Student: What surface of the target does this binder cover?

Tutor: The target is the small subunit of acetolactate synthase from Desulfovibrionales. The 94-residue minibinder lays strands and loops across a mostly helical face, where hydrophobic side chains are bordered by charged ones. All structures and binding effects here are computed, and would need confirming by experiment.

Student: The target sequence is: MKNTLSVLVRNQVGVVAQATEVFRQHNVNLNSISCAETEAFDVSRLMLTVEGQEHLFDAVKADLASKDFVLEVEDLSARDLVDRELALVKVAVTRETTTQVMQVCEVFRATVVGMGQETMTLEITGDMRKVDGFIRLLRPFGIRSLARTGSVALARGDD

The starting binder, our first baseline, is: QILTVTYEDDDISFTFVADLDGDDEDGELTSIDHDGDDDVQTIEPDEDSSDDDDEDIYLFEADVPAKNGKTQLVAVVIYKKGDDYKATVFLLPQ

Structure prediction before any mutation:
Amino acid sequence: MKNTLSVLVRNQVGVVAQATEVFRQHNVNLNSISCAETEAFDVSRLMLTVEGQEHLFDAVKADLASKDFVLEVEDLSARDLVDRELALVKVAVTRETTTQVMQVCEVFRATVVGMGQETMTLEITGDMRKVDGFIRLLRPFGIRSLARTGSVALARGDD
Amino acid sequence: QILTVTYEDDDISFTFVADLDGDDEDGELTSIDHDGDDDVQTIEPDEDSSDDDDEDIYLFEADVPAKNGKTQLVAVVIYKKGDDYKATVFLLPQ
């Protein structure tokens, strides 16, 4: 089970290292992390996902909430949320497989953003499951490289 | 909503039926083996399927008997286009 955590932090040097040290101290491995400025002045948002390890998650949330540089900790896993991820997938192609890869892109509404002699580079955006499904379907063709942003999420509606 | 997908080429032939309205979204794939008998498989959707209304995509994978005595890995992908579900069959490399 993947859990999504939103952590608002002061926008200062070393804040990402300070935040991720909490996860290290609790021996929790991150699936993904992103950090970017928010609508609030001098405030950044860390978006973190963790797979499994639910028994440690409450302790991590409490420890994060105790830090001077942390302004807010929100567990979005229990919320109705809007989530999105962008991935770039470099896939091997041949004359025989290129059409199928293009059909996968049409079905998933992905974009071809680059062509090599033996590869196609594909861009997809969507929720985590859509992106995971796209990658899974492409693995038999041969994935040369994959770069993912990780999930970003906000609670759905006015909250 | 019941979706029926038929696929046939020189090597394989199958029919896939899925009911996406119930709690159990399993699909049923029927193919013809080399003896001419039906081969029936019940297929659960892949865990990476998305059921968000804006991003509805269901992924079903199966090995289907081929005329050469081997199997062909296929994927049936069901996705929403406007108000309707559509289906596409992929013959995956092995």

Binder Leu92 rests against target Leu137, Pro140 and Phe141. Is Leu92 to Phe likely to harm binding?

Tutor: Yes, it is predicted to be harmful, so leucine stays. The variant cannot be placed reliably on the target, so its contacts are unknown. The ring may be too bulky for this patch.

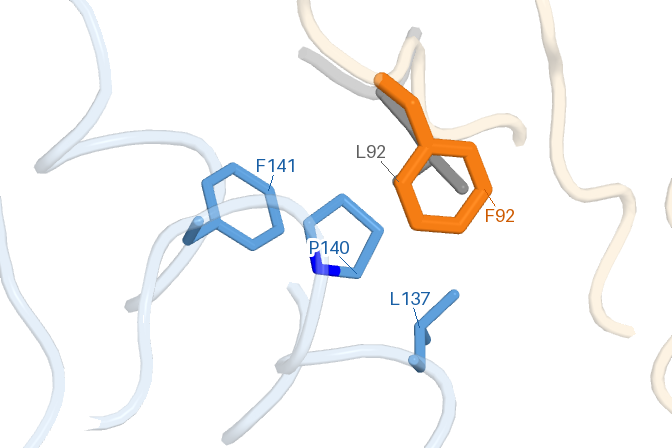
Leu92 to Phe, overlaid on the earlier pose, with the old side chain gray, the new one orange, and target Leu137, Pro140 and Phe141 blue. These views use one predicted model apiece and draw its polar contacts as dashes; a bond that most other predictions lack is treated as absent in the text.

Student: Binder Asp46, on strand 5, forms a salt bridge with target Arg136. Is Asp46 to Tyr better, worse or equivalent?

Tutor: A better binder, by prediction, and the new baseline. Tyrosine lies against target Asp132, Gly133 and Arg136. Covering that stretch of helix probably outweighs losing the charge pair.

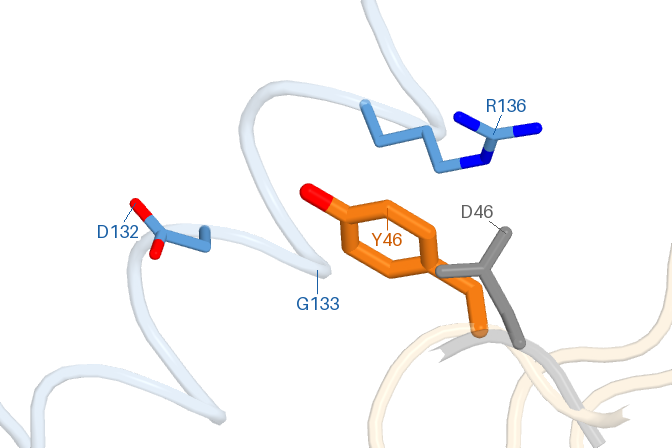
Asp46 to Tyr, with target Asp132, Gly133 and Arg136.

Student: Glu55, in a binder loop, pairs with target Arg109 and Lys130. Should Glu55 to Asp bind worse than the baseline?

Tutor: No, predicted binding is about the same, and glutamate stays. The shorter aspartate pairs only with Arg109, suggesting that the second bridge adds little.

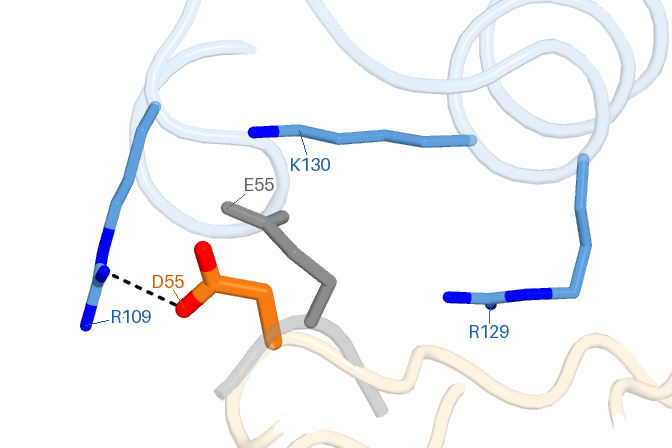
Glu55 to Asp, with target Arg109, Arg129 and Lys130.

Student: Binder Ile57, on strand 6, touches target Phe108 and Lys130. How does Ile57 to Leu change binding?

Tutor: It leaves modelled binding as is, so the baseline stands. Leucine keeps only the Phe108 contact, which either hydrophobic shape seems able to supply.

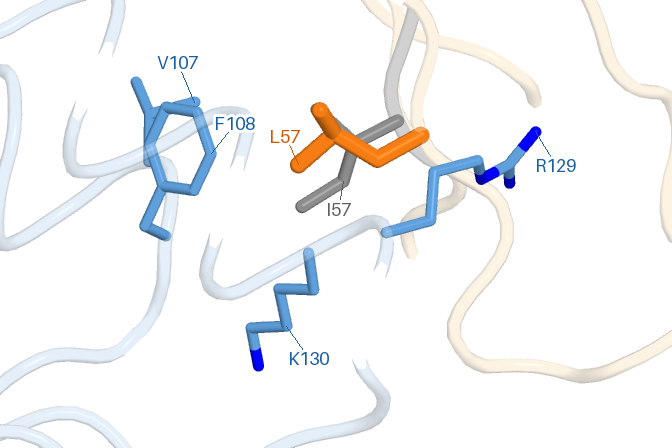
Ile57 to Leu, with target Val107, Phe108, Arg129 and Lys130.

Student: Binder Asp52 grazes target Arg84 from a loop, while binder Leu59, on strand 6, meets target Gly133, Arg136 and Leu137. Would Asp52 to Phe with Leu59 to Phe improve on the baseline?

Tutor: No, a large predicted setback. Phe52 reaches target Arg156, while Phe59 loses Leu137. Poor ring fit or removing an acid near arginines could be responsible, but this pair cannot separate them.

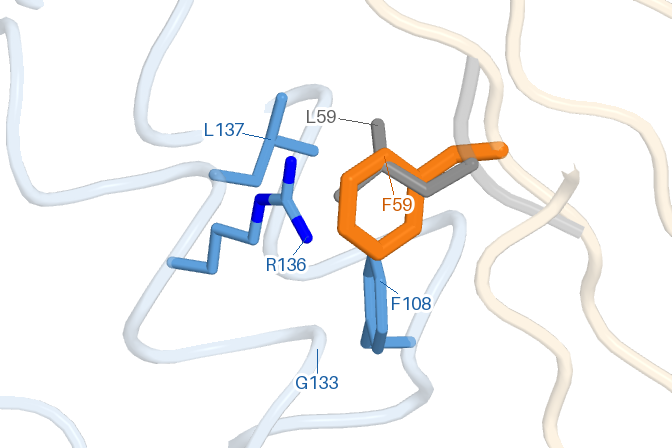
Leu59 to Phe, with target Phe108, Gly133, Arg136 and Leu137.

Student: Binder Pro93 sits against target Pro140 and Phe141. Does Pro93 to Leu, together with Leu59 to Thr, reduce the hold?

Tutor: Yes, the computed hold is greatly reduced. Thr59 only brushes target Phe108 and Leu137, and Leu93 scarcely reaches target Thr97 and Pro140. Loosening two hydrophobic contacts together is a plausible cause, and neither substitution is kept.

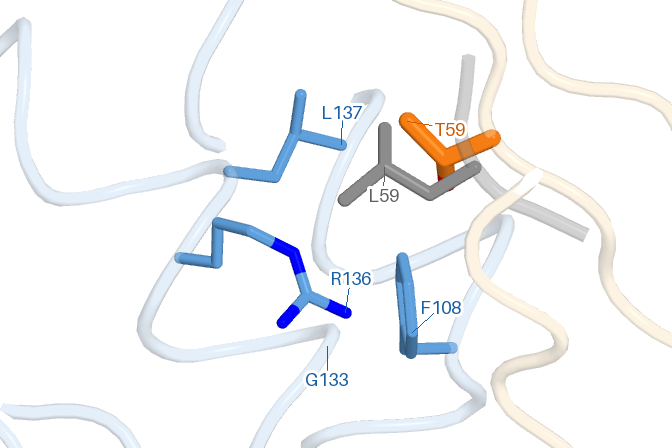
Leu59 to Thr, with target Phe108, Gly133, Arg136 and Leu137.

Student: Is Leu59 to Tyr, at that same site, likely to be harmful?

Tutor: Yes, weaker binding is expected, so leucine remains. Tyrosine touches target Arg136 and Leu137 but loses Gly133. Its ring probably cannot nestle against the helix as leucine does.

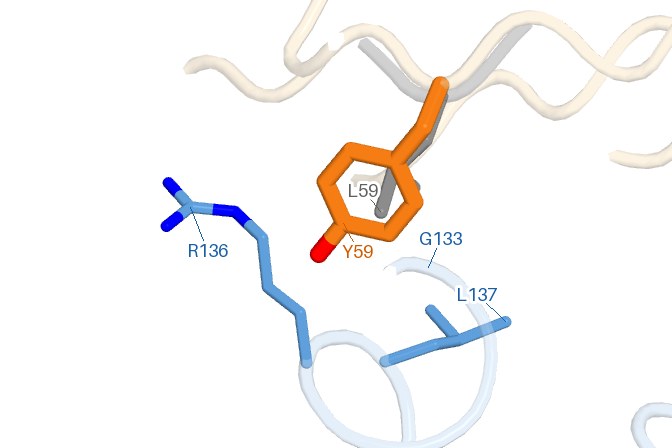
Leu59 to Tyr, with target Gly133, Arg136 and Leu137.

Student: Binder Lys80, on strand 7, has only glancing contact with target Arg109. Should Lys80 to Asp bind worse?

Tutor: No, it is predicted to match the baseline, which stands. The aspartate finds no lasting partner, so charge here seems to matter little.

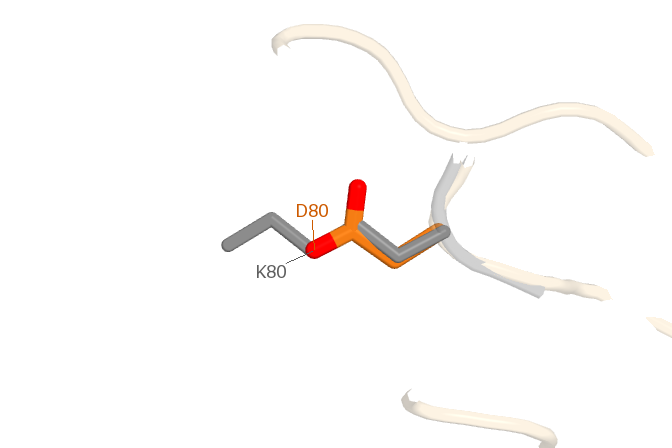
Lys80 to Asp, with no target residue close enough to draw.

Student: Next door, binder Tyr79 leans on target Val107. What does Tyr79 to Ala do to binding?

Tutor: It leaves predicted binding much as it is, and is not adopted. Alanine makes no steady contact, and binder Glu55 loses its bridge to target Lys130. The ring appears dispensable.

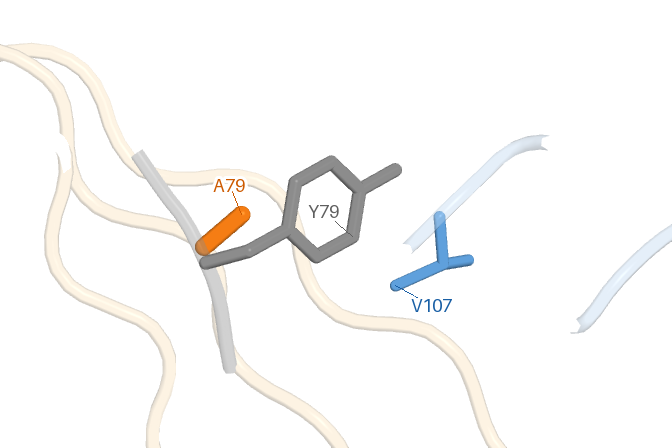
Tyr79 to Ala, with target Val107.

Student: Binder Phe90, on strand 8, covers target Gln103, Val104 and Leu137. Would Phe90 to Ile, plus Glu55 to Asp at the salt-bridging loop position, be an improvement?

Tutor: No, a lateral change in the predictions, and neither is kept. Ile90 meets target Gln100, Gln103 and Val104, and Asp55 keeps both bridges this time. A backbone hydrogen bond from binder Val89 to target Gln103 replaces one from binder Leu91 to target Gln100, so the strand may adjust to compensate.

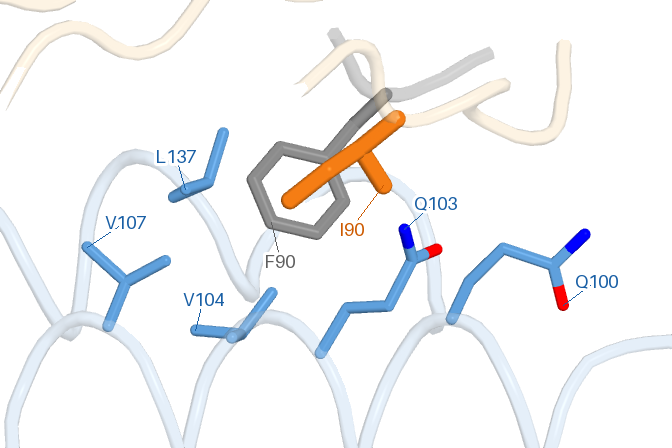
Phe90 to Ile, with target Gln100, Gln103, Val104, Val107 and Leu137.

Student: Back beside target Val107, does Tyr79 to Ile reduce the hold?

Tutor: No, the modelled hold is essentially unaffected, and the baseline stays. Isoleucine still touches Val107 but fares like alanine, suggesting that this packing alone contributes little.

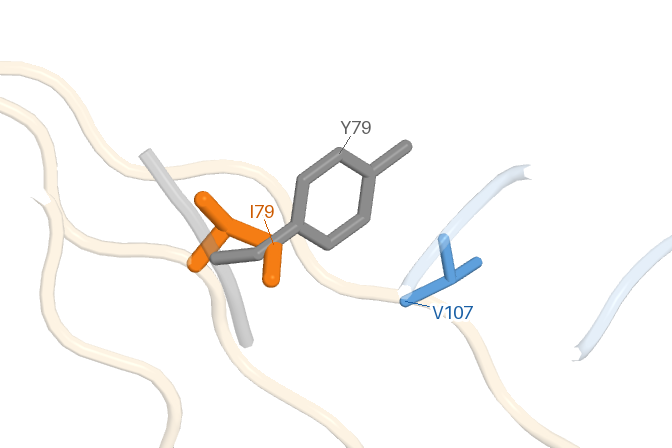
Tyr79 to Ile, with target Val107.

Student: Is Leu59 to Phe alone, facing target Gly133, Arg136 and Leu137, likely to do harm?

Tutor: Yes, harm is predicted, and it is dropped. Like tyrosine, it keeps Arg136 and Leu137 but loses Gly133, again suggesting poor ring fit. The earlier pair fares worse still, so Asp52 to Phe probably adds damage there.

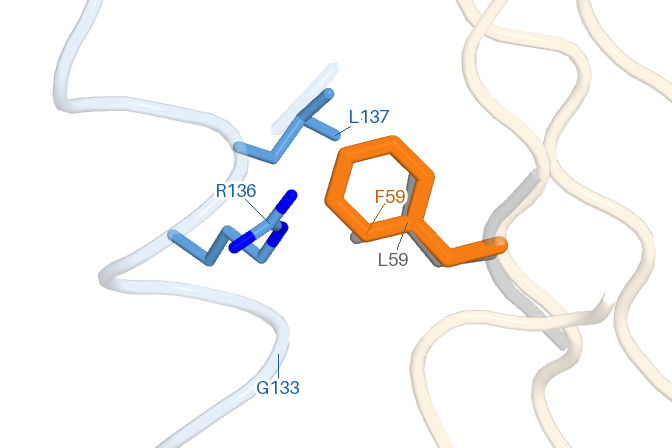
Leu59 to Phe, with target Gly133, Arg136 and Leu137.

Student: Binder Glu47, on strand 5, touches target Arg129 and lies near the similarly charged target Asp132. Is Glu47 to Asp better, worse or equivalent?

Tutor: Equivalent, as computed, so glutamate stays. Aspartate keeps Arg129 and avoids Asp132, while binder Val77 loses contact with target Val107. These effects may be small or may cancel.

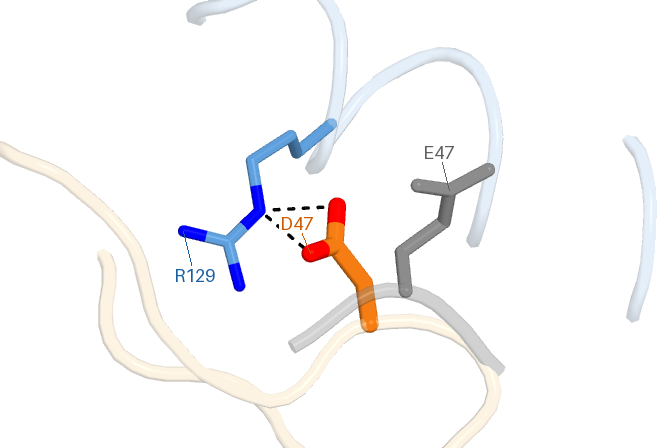
Glu47 to Asp, with target Arg129.

Student: Consider Leu59 to Thr with Tyr79 to Lys, replacing residues that touch target Leu137 and Val107, respectively. Should this variant bind worse?

Tutor: No, it is expected to bind about as well, and the baseline holds. Thr59 again only skims target Phe108 and Leu137. Lys79 touches Val107 and hydrogen-bonds to its backbone, though near the positive target Arg109. That bond may offset lost packing, or threonine may cost little and the earlier loss may owe more to Pro93 to Leu.

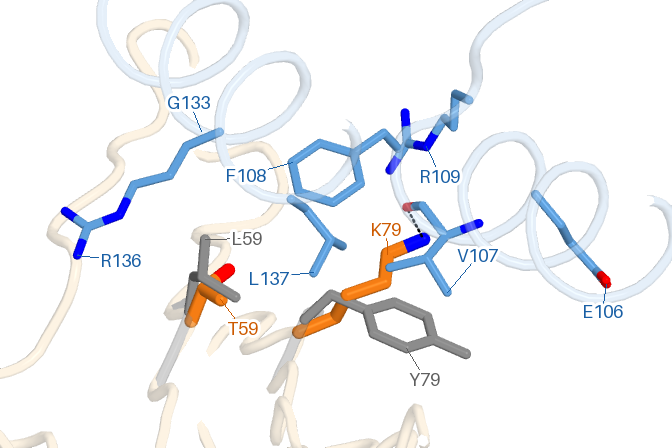
Tyr79 to Lys and Leu59 to Thr, with target residues including Val107, Phe108, Arg109 and Leu137.

Student: Binder Ala75, on strand 7, hardly reaches target Leu137. Would Ala75 to Thr, with Tyr79 to Lys beside target Val107, improve on the baseline?

Tutor: Yes, a predicted improvement, and both carry forward. Thr75 presses against Leu137, and Lys79 again bonds to the Val107 backbone. Threonine may fill a small gap while lysine adds a polar anchor, but neither is tried alone, so the credit belongs to the pair.

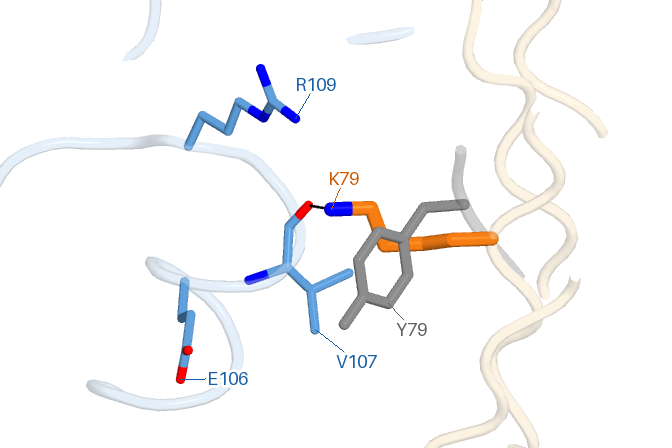
Tyr79 to Lys, with target Glu106, Val107 and Arg109.

Student: Binder Asp48, on strand 5, lies against target Arg129 and Lys130, close to target Asp127. Does Asp48 to Val reduce the hold?

Tutor: No, the predicted hold becomes firmer, and valine is kept. It retains both contacts without placing a negative charge beside Asp127. Relief of that repulsion is the likely reason, and valine also suits a strand.

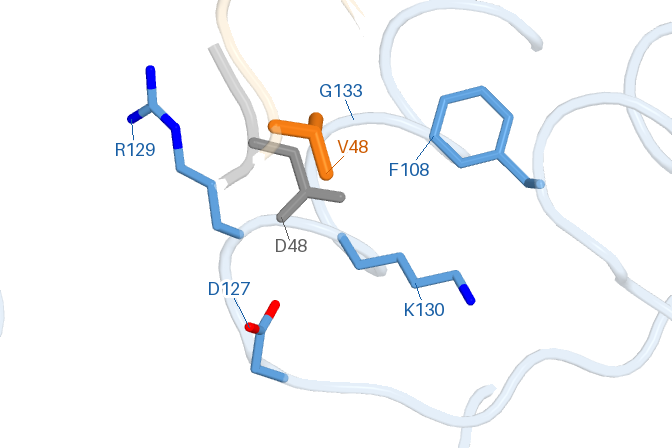
Asp48 to Val, with target residues including Asp127, Arg129 and Lys130.

Student: Which design ranks best overall?

Tutor: The one combining Asp46 to Tyr, Asp48 to Val, Ala75 to Thr and Tyr79 to Lys. It is predicted to bind far better than the start, with a confidently modelled interface.

Its sequence is: QILTVTYEDDDISFTFVADLDGDDEDGELTSIDHDGDDDVQTIEPYEVSSDDDDEDIYLFEADVPAKNGKTQLVTVVIKKKGDDYKATVFLLPQ

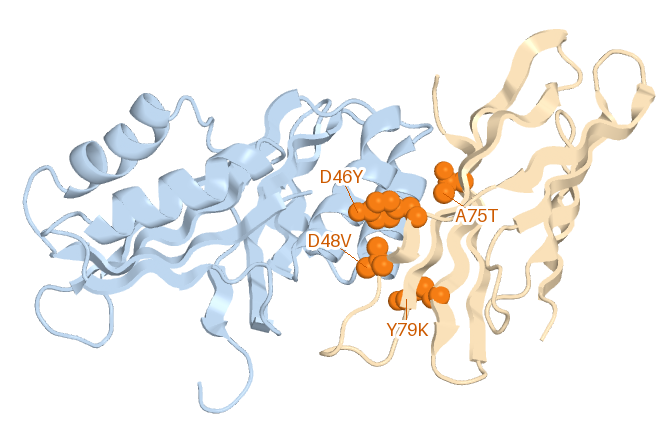
The final complex, with the target pale blue, the binder pale orange, and side chains that differ from the start as orange spheres.

Student: What does this target want from a binder?

Tutor: The predictions favor closely fitting side chains over its hydrophobic patch: binder Leu59 and Thr75 at target Leu137, binder Leu92 and Pro93 at target Pro140 and Phe141, and hydrophobic residues at binder positions 57 and 90, where shape seems more flexible. Along target Arg129 to Arg136, they favor tyrosine at binder position 46 and valine at 48 over aspartates. Binder Lys79 supplies a hydrogen bond to the target backbone and is favored together with Thr75.

Around the edge, binder Asp52, Glu55 and Glu61 form modelled salt bridges with target arginines, while the substitutions at binder positions 47 and 80 make little difference. The predictions argue against aromatic rings at binder positions 59 and 92, loosening 59 and 93 together, and an acid at 48 beside target Asp127.